Interviewer: The target is an anti-sigma factor antagonist from Terriglobia, possibly a single domain of it: MSVEAKQLDSGIGVVTIAGRLALGGETERLDAAIKGMLAKDVKTFVLDISGLDYVDSSGIGMLVSCLTNAKKAGGELKLVGANPRIKRIFSMTGVDSIMSMYGTMAEATA

The starting design is a 73-residue minibinder: SEEEEELAELKKKLYRKMFKSILKFANKNYPEEVREEVREKYEEFIENAPESTPEEQFEKVAEGLKILEEAEQ

Predicted complex (target, then binder):
């Protein structure tokens, strides 16, 4: 289980999530990472979810919260690397209607 | 606070987009009975939205999604 964050030279915040995004430590770590980078004036975020295997409604709610925090700061939040199962979940829940999704990090950071 | 109210309104806008997407998904992929059930939930969501909290709105979105999940059985 991991949530890792780094800032690119361009000023984009990259957050990498592996394993699960569900109620508990994972959602709290994501929230803390986004808020920490916002405090450093990072406003555009790319979430690398290529290692994400599971998401529940709490995880989806946290994604919306992170998106709203980024938008409030004048930025945005993008998703990269969702596997086919996660893509289907995001299509059914409408996450793909509110967040930009990309296949590669290069596409998300271009 | 004013900041909290702005975030709540943004969440509500996003939840409305999400529910519209759920309804569109149902119309494209499911039989008429399922479509009507999701539509009824969407109409209830819209009618109640002005007085709903973001948490209540997300619960309604989840109810719409549950209809689709049960239809897959």
């Amino acid at each position: 289980m991991s949530v890792e964050a780094k800032q690119l030279d361009s000023g984009i915040g990259v957050v990498t999530i592996a394993g699960r995004l569900a109620l508990g430590g994972e959602t709290e770590r994501l929230d803390a990472a986004i808020k920490g980078m916002l405090a450093k004036d990072v406003k555009t975020f790319v979430l690398d979810i290529s290692g994400l295997d599971y998401v529940d409604s709490s995880g989806i709610g946290m994604l919306v919260s992170c998106l709203t925090n980024a938008k409030k700061a004048g930025g945005e939040l993008k998703l990269v690397g969702a596997n086919p199962r996660i893509k289907r979940i995001f299509s059914m829940t409408g996450v793909d209607s509110i967040m930009s999704m990309y296949g590669t990090m290069a596409e998300a950071t271009a | 606070s004013e900041e909290e109210e702005e975030l709540a309104e943004l969440k509500k806008k996003l939840y409305r987009k999400m529910f519209k997407s759920i309804l569109k998904f149902a119309n494209k992929n499911y039989p008429e009975e399922v479509r009507e059930e999701v539509r009824e939930k969407y109409e209830e969501f819209i009618e109640n939205a002005p007085e709903s909290t973001p948490e209540e709105q997300f619960e309604k979105v989840a109810e719409g999604l549950k209809i689709l999940e049960e239809a897959e059985q």

Where do they meet?

Designer: The binder's helix 1 lies along target residues V64, L67, T68 and I98, reaching K72 at one end and M92 and T93 at the other. Helix 3 meets the target's S57, I60, G61, M92 and T93. Salt bridges join binder E6 to target K72 and binder E72 to target R88. All the structures and outcomes here are computed predictions about the interface, not measurements.

Interviewer: The first round is L65E, in helix 3. What does that leucine touch?

Designer: It rests on the target's M92 and T93. The swap is predicted to destabilize the complex severely, and the variant has no reliable docked arrangement. A charged carboxylate probably pays heavily for leaving water to enter this largely nonpolar patch. The leucine stays.

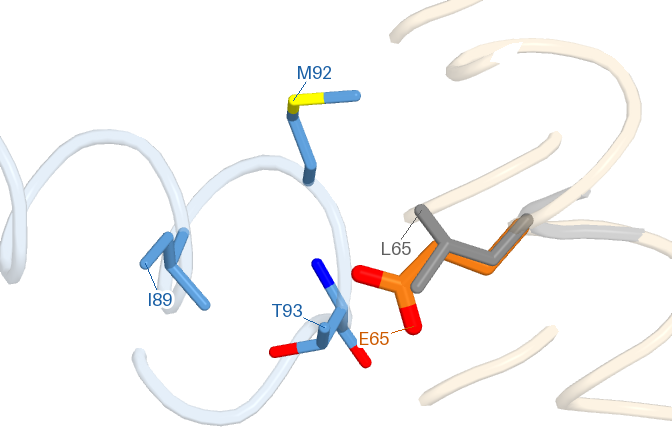
L65E laid onto the earlier design's pose near I89, M92 and T93, with the old side chain gray, the new one orange and target residues blue. Only one of the repeated predictions is pictured each time, with dashes for its possible hydrogen bonds; a bond that most other predictions lack is treated as absent in the text.

Interviewer: What about L14M, in helix 1?

Designer: L14 sits against the target's V64, L67 and I98. Predicted affinity is about the same. Methionine reaches all three, though binder L10 loses target K71. One hydrophobic side chain seems to stand in for another of similar size, and the swap isn't kept.

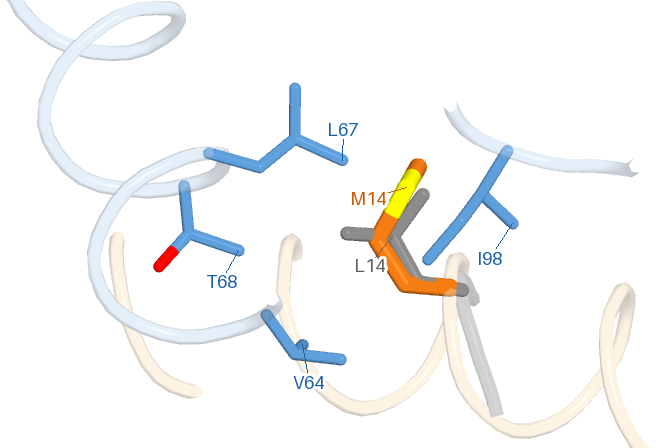
L14M beside target V64, L67, T68 and I98.

Interviewer: And I22A, further along that helix?

Designer: I22 contacts the target's T93. The swap is predicted to leave binding essentially unchanged. Alanine still touches T93, and binder M18 picks up target V95, so the isoleucine's extra bulk appears dispensable. The starting design remains the running best.

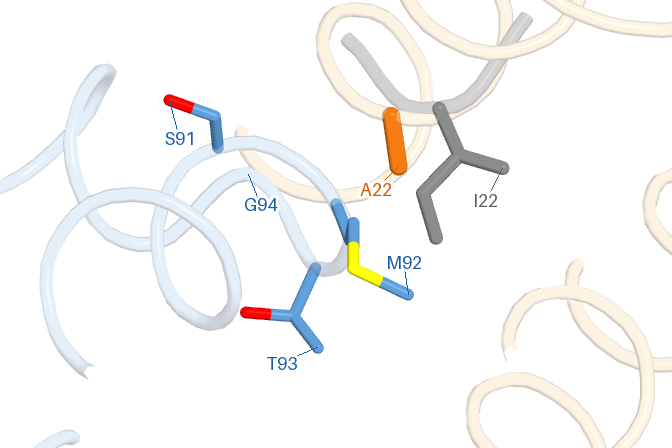
I22A with target S91, M92, T93 and G94.

Interviewer: Back at position 14, what does L14I do?

Designer: It replaces the leucine on target V64, L67 and I98 with its isomer. This is expected to be a much stronger binder, and it becomes the running best. I14 keeps V64 and I98 but not L67. Binder S21 gains hydrogen bonds to the target backbone at S91, M92 and G94, while binder K17 and I22 lose I98 and T93, respectively. Isoleucine branches closer to the backbone than leucine or methionine, which may let the helix settle differently.

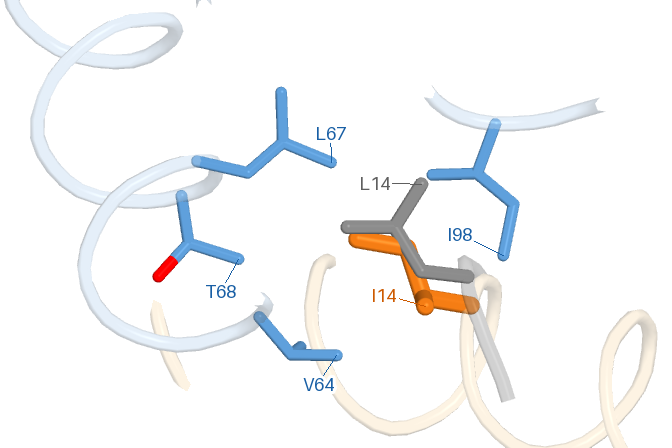
L14I among target V64, L67, T68 and I98.

Interviewer: Next is E3D, near the start of helix 1.

Designer: In the running best, E3 lies against the target's K72 and forms a salt bridge with it. Predicted affinity holds steady. Aspartate makes both interactions, suggesting the flexible lysine accommodates a shorter acid. E3 is retained.

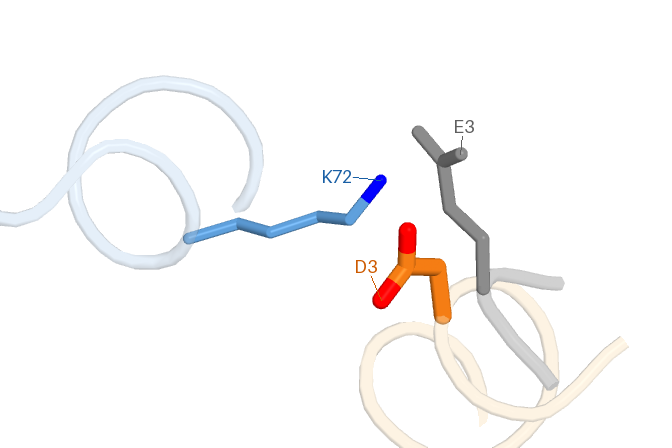
E3D next to target K72.

Interviewer: E2K reverses the charge next door. What happens?

Designer: E2 has no lasting contact with the target, and the variant is expected to bind about as well. The lysine finds no partner either, which probably explains why the charge matters so little. We leave it behind.

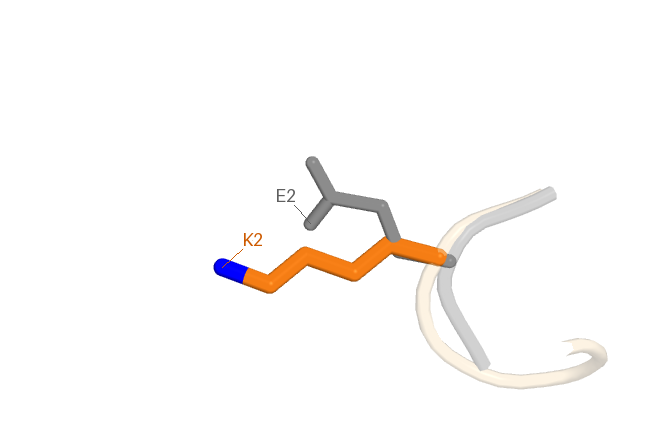
E2K, with no target residue close enough to draw.

Interviewer: How about K28R?

Designer: K28, in helix 1, also makes no consistent target contact. Predicted binding hardly moves. Arginine keeps the positive charge and likewise stays off the interface, so the running best stands.

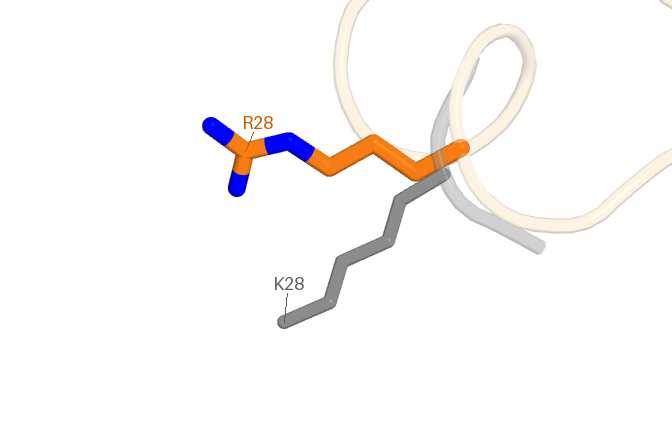
K28R, with no target residue near enough to show.

Interviewer: E69I puts a hydrophobic residue into helix 3. Does the glutamate touch anything?

Designer: Nothing on the target with any regularity. The complex is predicted to be about as stable as before. Isoleucine does reach the target's I89 and M92, but those added contacts bring no evident benefit, and the swap isn't adopted.

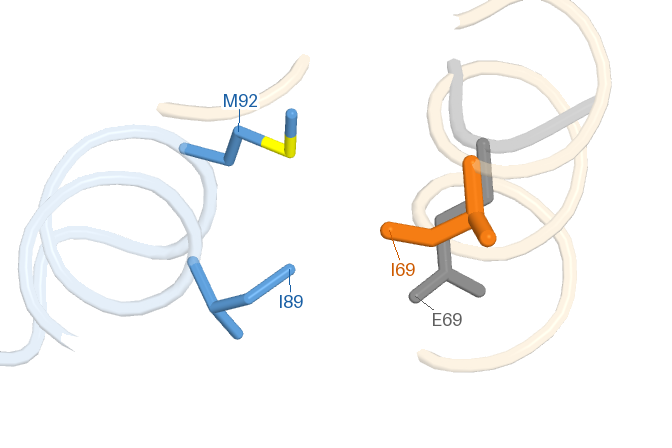
E69I near target I89 and M92.

Interviewer: What comes of L7M?

Designer: L7, in helix 1, leans on target T68 and K72. There is no real change in predicted affinity. Methionine keeps both and adds N69, while binder M18 loses target V64. The gain and loss may offset each other. L7 stays.

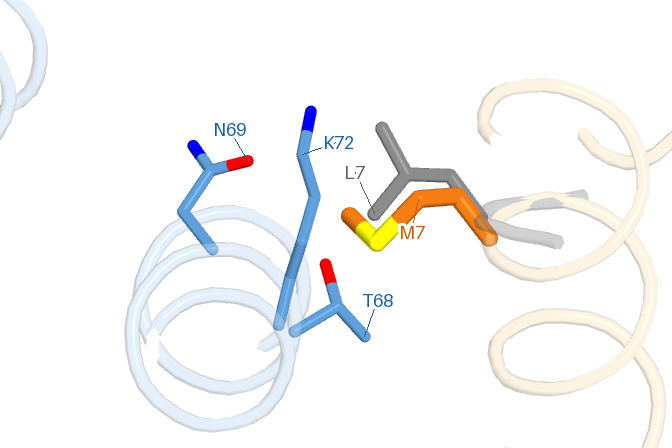
L7M alongside target T68, N69 and K72.

Interviewer: And Y15M, in the same helix?

Designer: Y15 covers the target's V64. The swap is predicted to weaken binding, so we keep tyrosine. Methionine only grazes V64, and its slim chain probably shields that valine less well than a broad ring does.

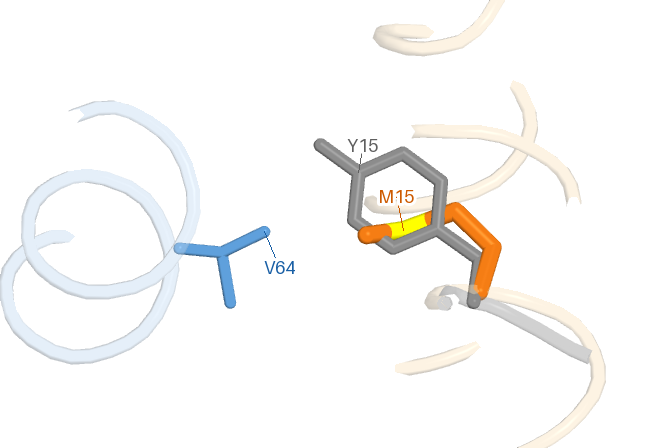
Y15M beside target V64.

Interviewer: This round is I14A. What is the isoleucine touching?

Designer: The target's V64 and I98. Predicted affinity falls, and I14 stays. Alanine retains only I98, and binder S21 loses its hydrogen bonds to the target backbone. Binder L7, L10 and K17 gain target N69, K72 and I98, respectively, without making up the difference. A methyl group is likely too small to fill the space beside V64.

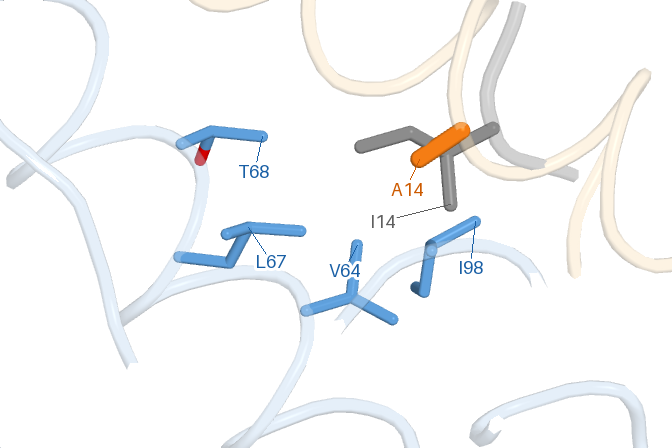
I14A facing target V64, L67, T68 and I98.

Interviewer: Over in helix 3, what about F58M?

Designer: F58 spans target S57, I60 and G61. The variant is expected to be a comparable binder. Methionine keeps only S57, while binder I22 regains target T93 and binder M18 loses V64. The contacts don't readily explain why losing the ring costs so little. The running best keeps F58.

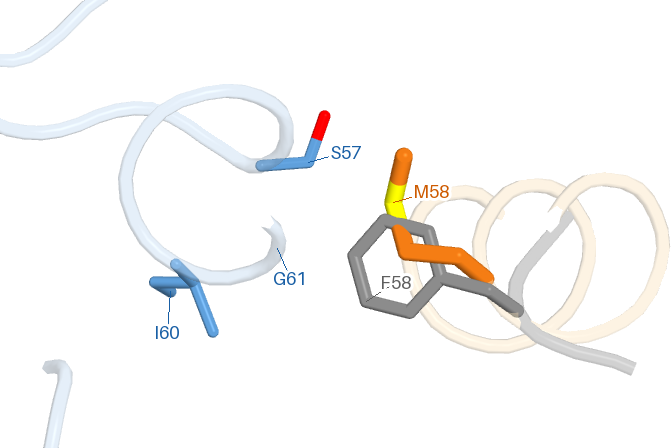
F58M with target S57, I60 and G61.

Interviewer: Now L65W.

Designer: The leucine there contacts target M92 and T93. This swap is predicted to stabilize the complex, and it joins I14 in the running best. Tryptophan holds both contacts and extends to S57 and I60, so its large ring plausibly fills space that leucine leaves open. Binder I14, K17 and M18 gain target L67, I98 and G94, respectively. The S21 hydrogen bonds disappear, so they don't seem essential.

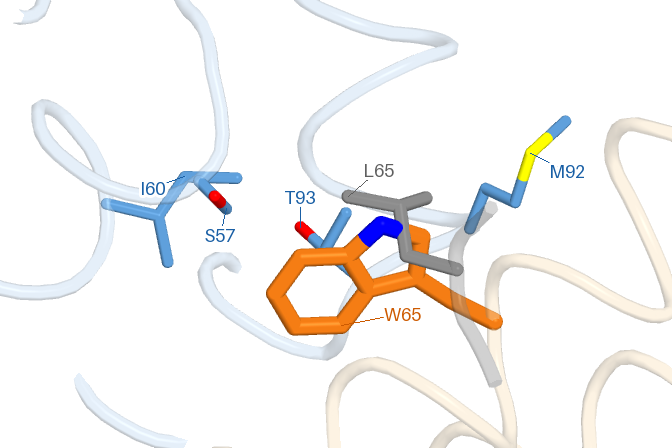
L65W amid target S57, I60, M92 and T93.

Interviewer: With that in place, what does I22Y do?

Designer: In this design I22 is back against the target's T93. Predicted affinity falls sharply, and the swap is dropped. Tyrosine merely brushes M92. Binder M18 gains target V95, but F58 loses target I60 and W65 loses M92. The ring may be too bulky here, disturbing how helix 3 sits.

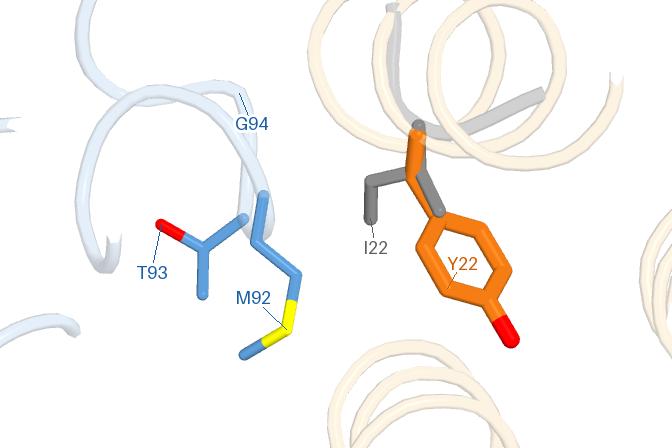
I22Y near target M92, T93 and G94.

Interviewer: What about W65Q?

Designer: W65 lies across target S57, I60, M92 and T93. The variant is expected to be a far weaker binder, so tryptophan stays. Glutamine touches only T93, forming a hydrogen bond to its backbone, and binder K11 loses target S65. One hydrogen bond apparently can't replace broad nonpolar packing. Since uncharged glutamine suffers as well as glutamate, the trouble is probably polarity rather than charge alone.

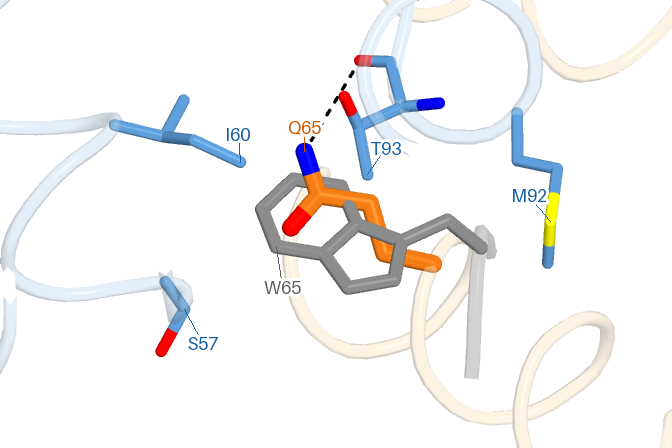
W65Q with target S57, I60, M92 and T93.

Interviewer: And I22F?

Designer: Again the swap replaces the isoleucine on target T93. It is predicted to weaken binding greatly, and I22 remains. As with tyrosine, the ring only skims M92, binder M18 gains V95, and binder F58 and W65 lose I60 and M92. That points to the ring's bulk rather than tyrosine's hydroxyl, and fits alanine being tolerated earlier.

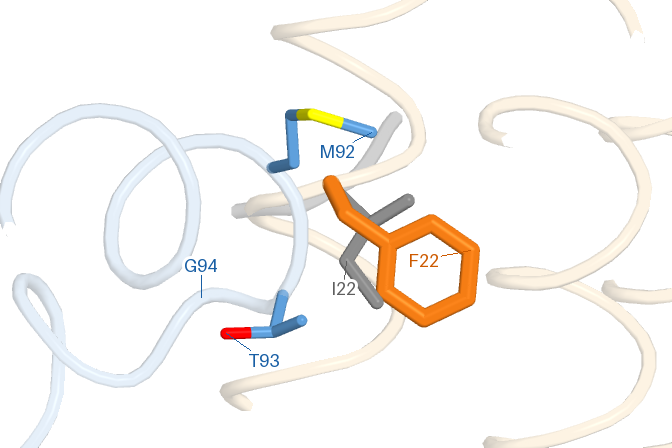
I22F beside target M92, T93 and G94.

Interviewer: What does F58Y bring?

Designer: F58 rests on target S57, I60 and G61. Predicted affinity stays roughly level. Tyrosine preserves those contacts and adds hydrogen bonds to the backbone of S57 and G61, which may only repay the cost of taking its hydroxyl out of water. The swap isn't carried forward.

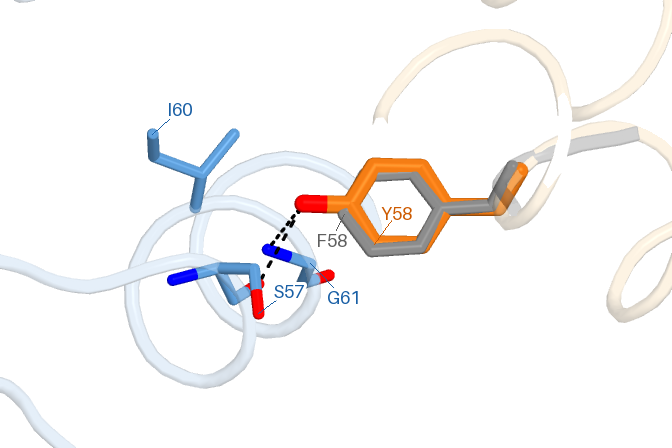
F58Y against target S57, I60 and G61.

Interviewer: Which design comes out best overall?

Designer: The one carrying L14I and L65W, which has a confidently modelled interface and is expected to be a much stronger binder than the start: SEEEEELAELKKKIYRKMFKSILKFANKNYPEEVREEVREKYEEFIENAPESTPEEQFEKVAEGWKILEEAEQ

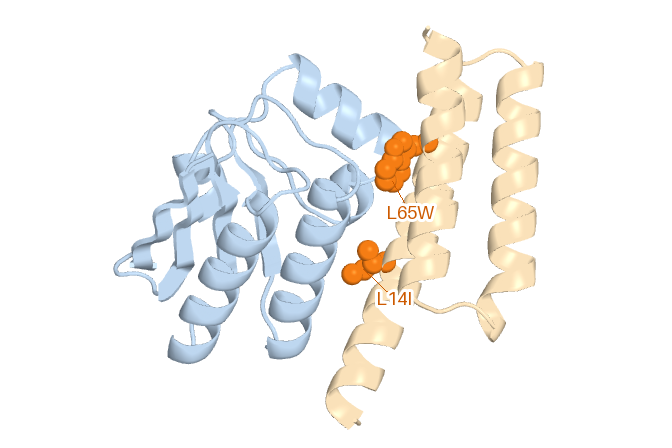
The whole final complex, with the target pale blue, the binder pale orange and the side chains that differ from the start as orange spheres.

Interviewer: So what does this target want from a binder?

Designer: The predictions favor well-fitted nonpolar side chains over two patches. Against the target's V64, L67 and I98, binder position 14 does best with isoleucine, ahead of leucine, methionine or alanine. Beside it, tyrosine at 15 covers V64 better than methionine, and M18 spans V64, G94 and I98. Against the target's S57, I60, M92 and T93, binder position 65 favors a large hydrophobic residue, with tryptophan the best of those tried.

Binder position 22 accepts isoleucine or, in the starting design, alanine, while 58 tolerates phenylalanine, tyrosine or methionine. At the edges, binder acids E6 and E72 stay paired with target K72 and R88, though no swap tests them. Extra contacts at 7, 58 or 69 bring no predicted gain by themselves. The predictions argue against shrinking 14 to alanine or losing the ring at 15, and most strongly against an aromatic ring at 22 or a polar residue such as glutamate or glutamine at 65.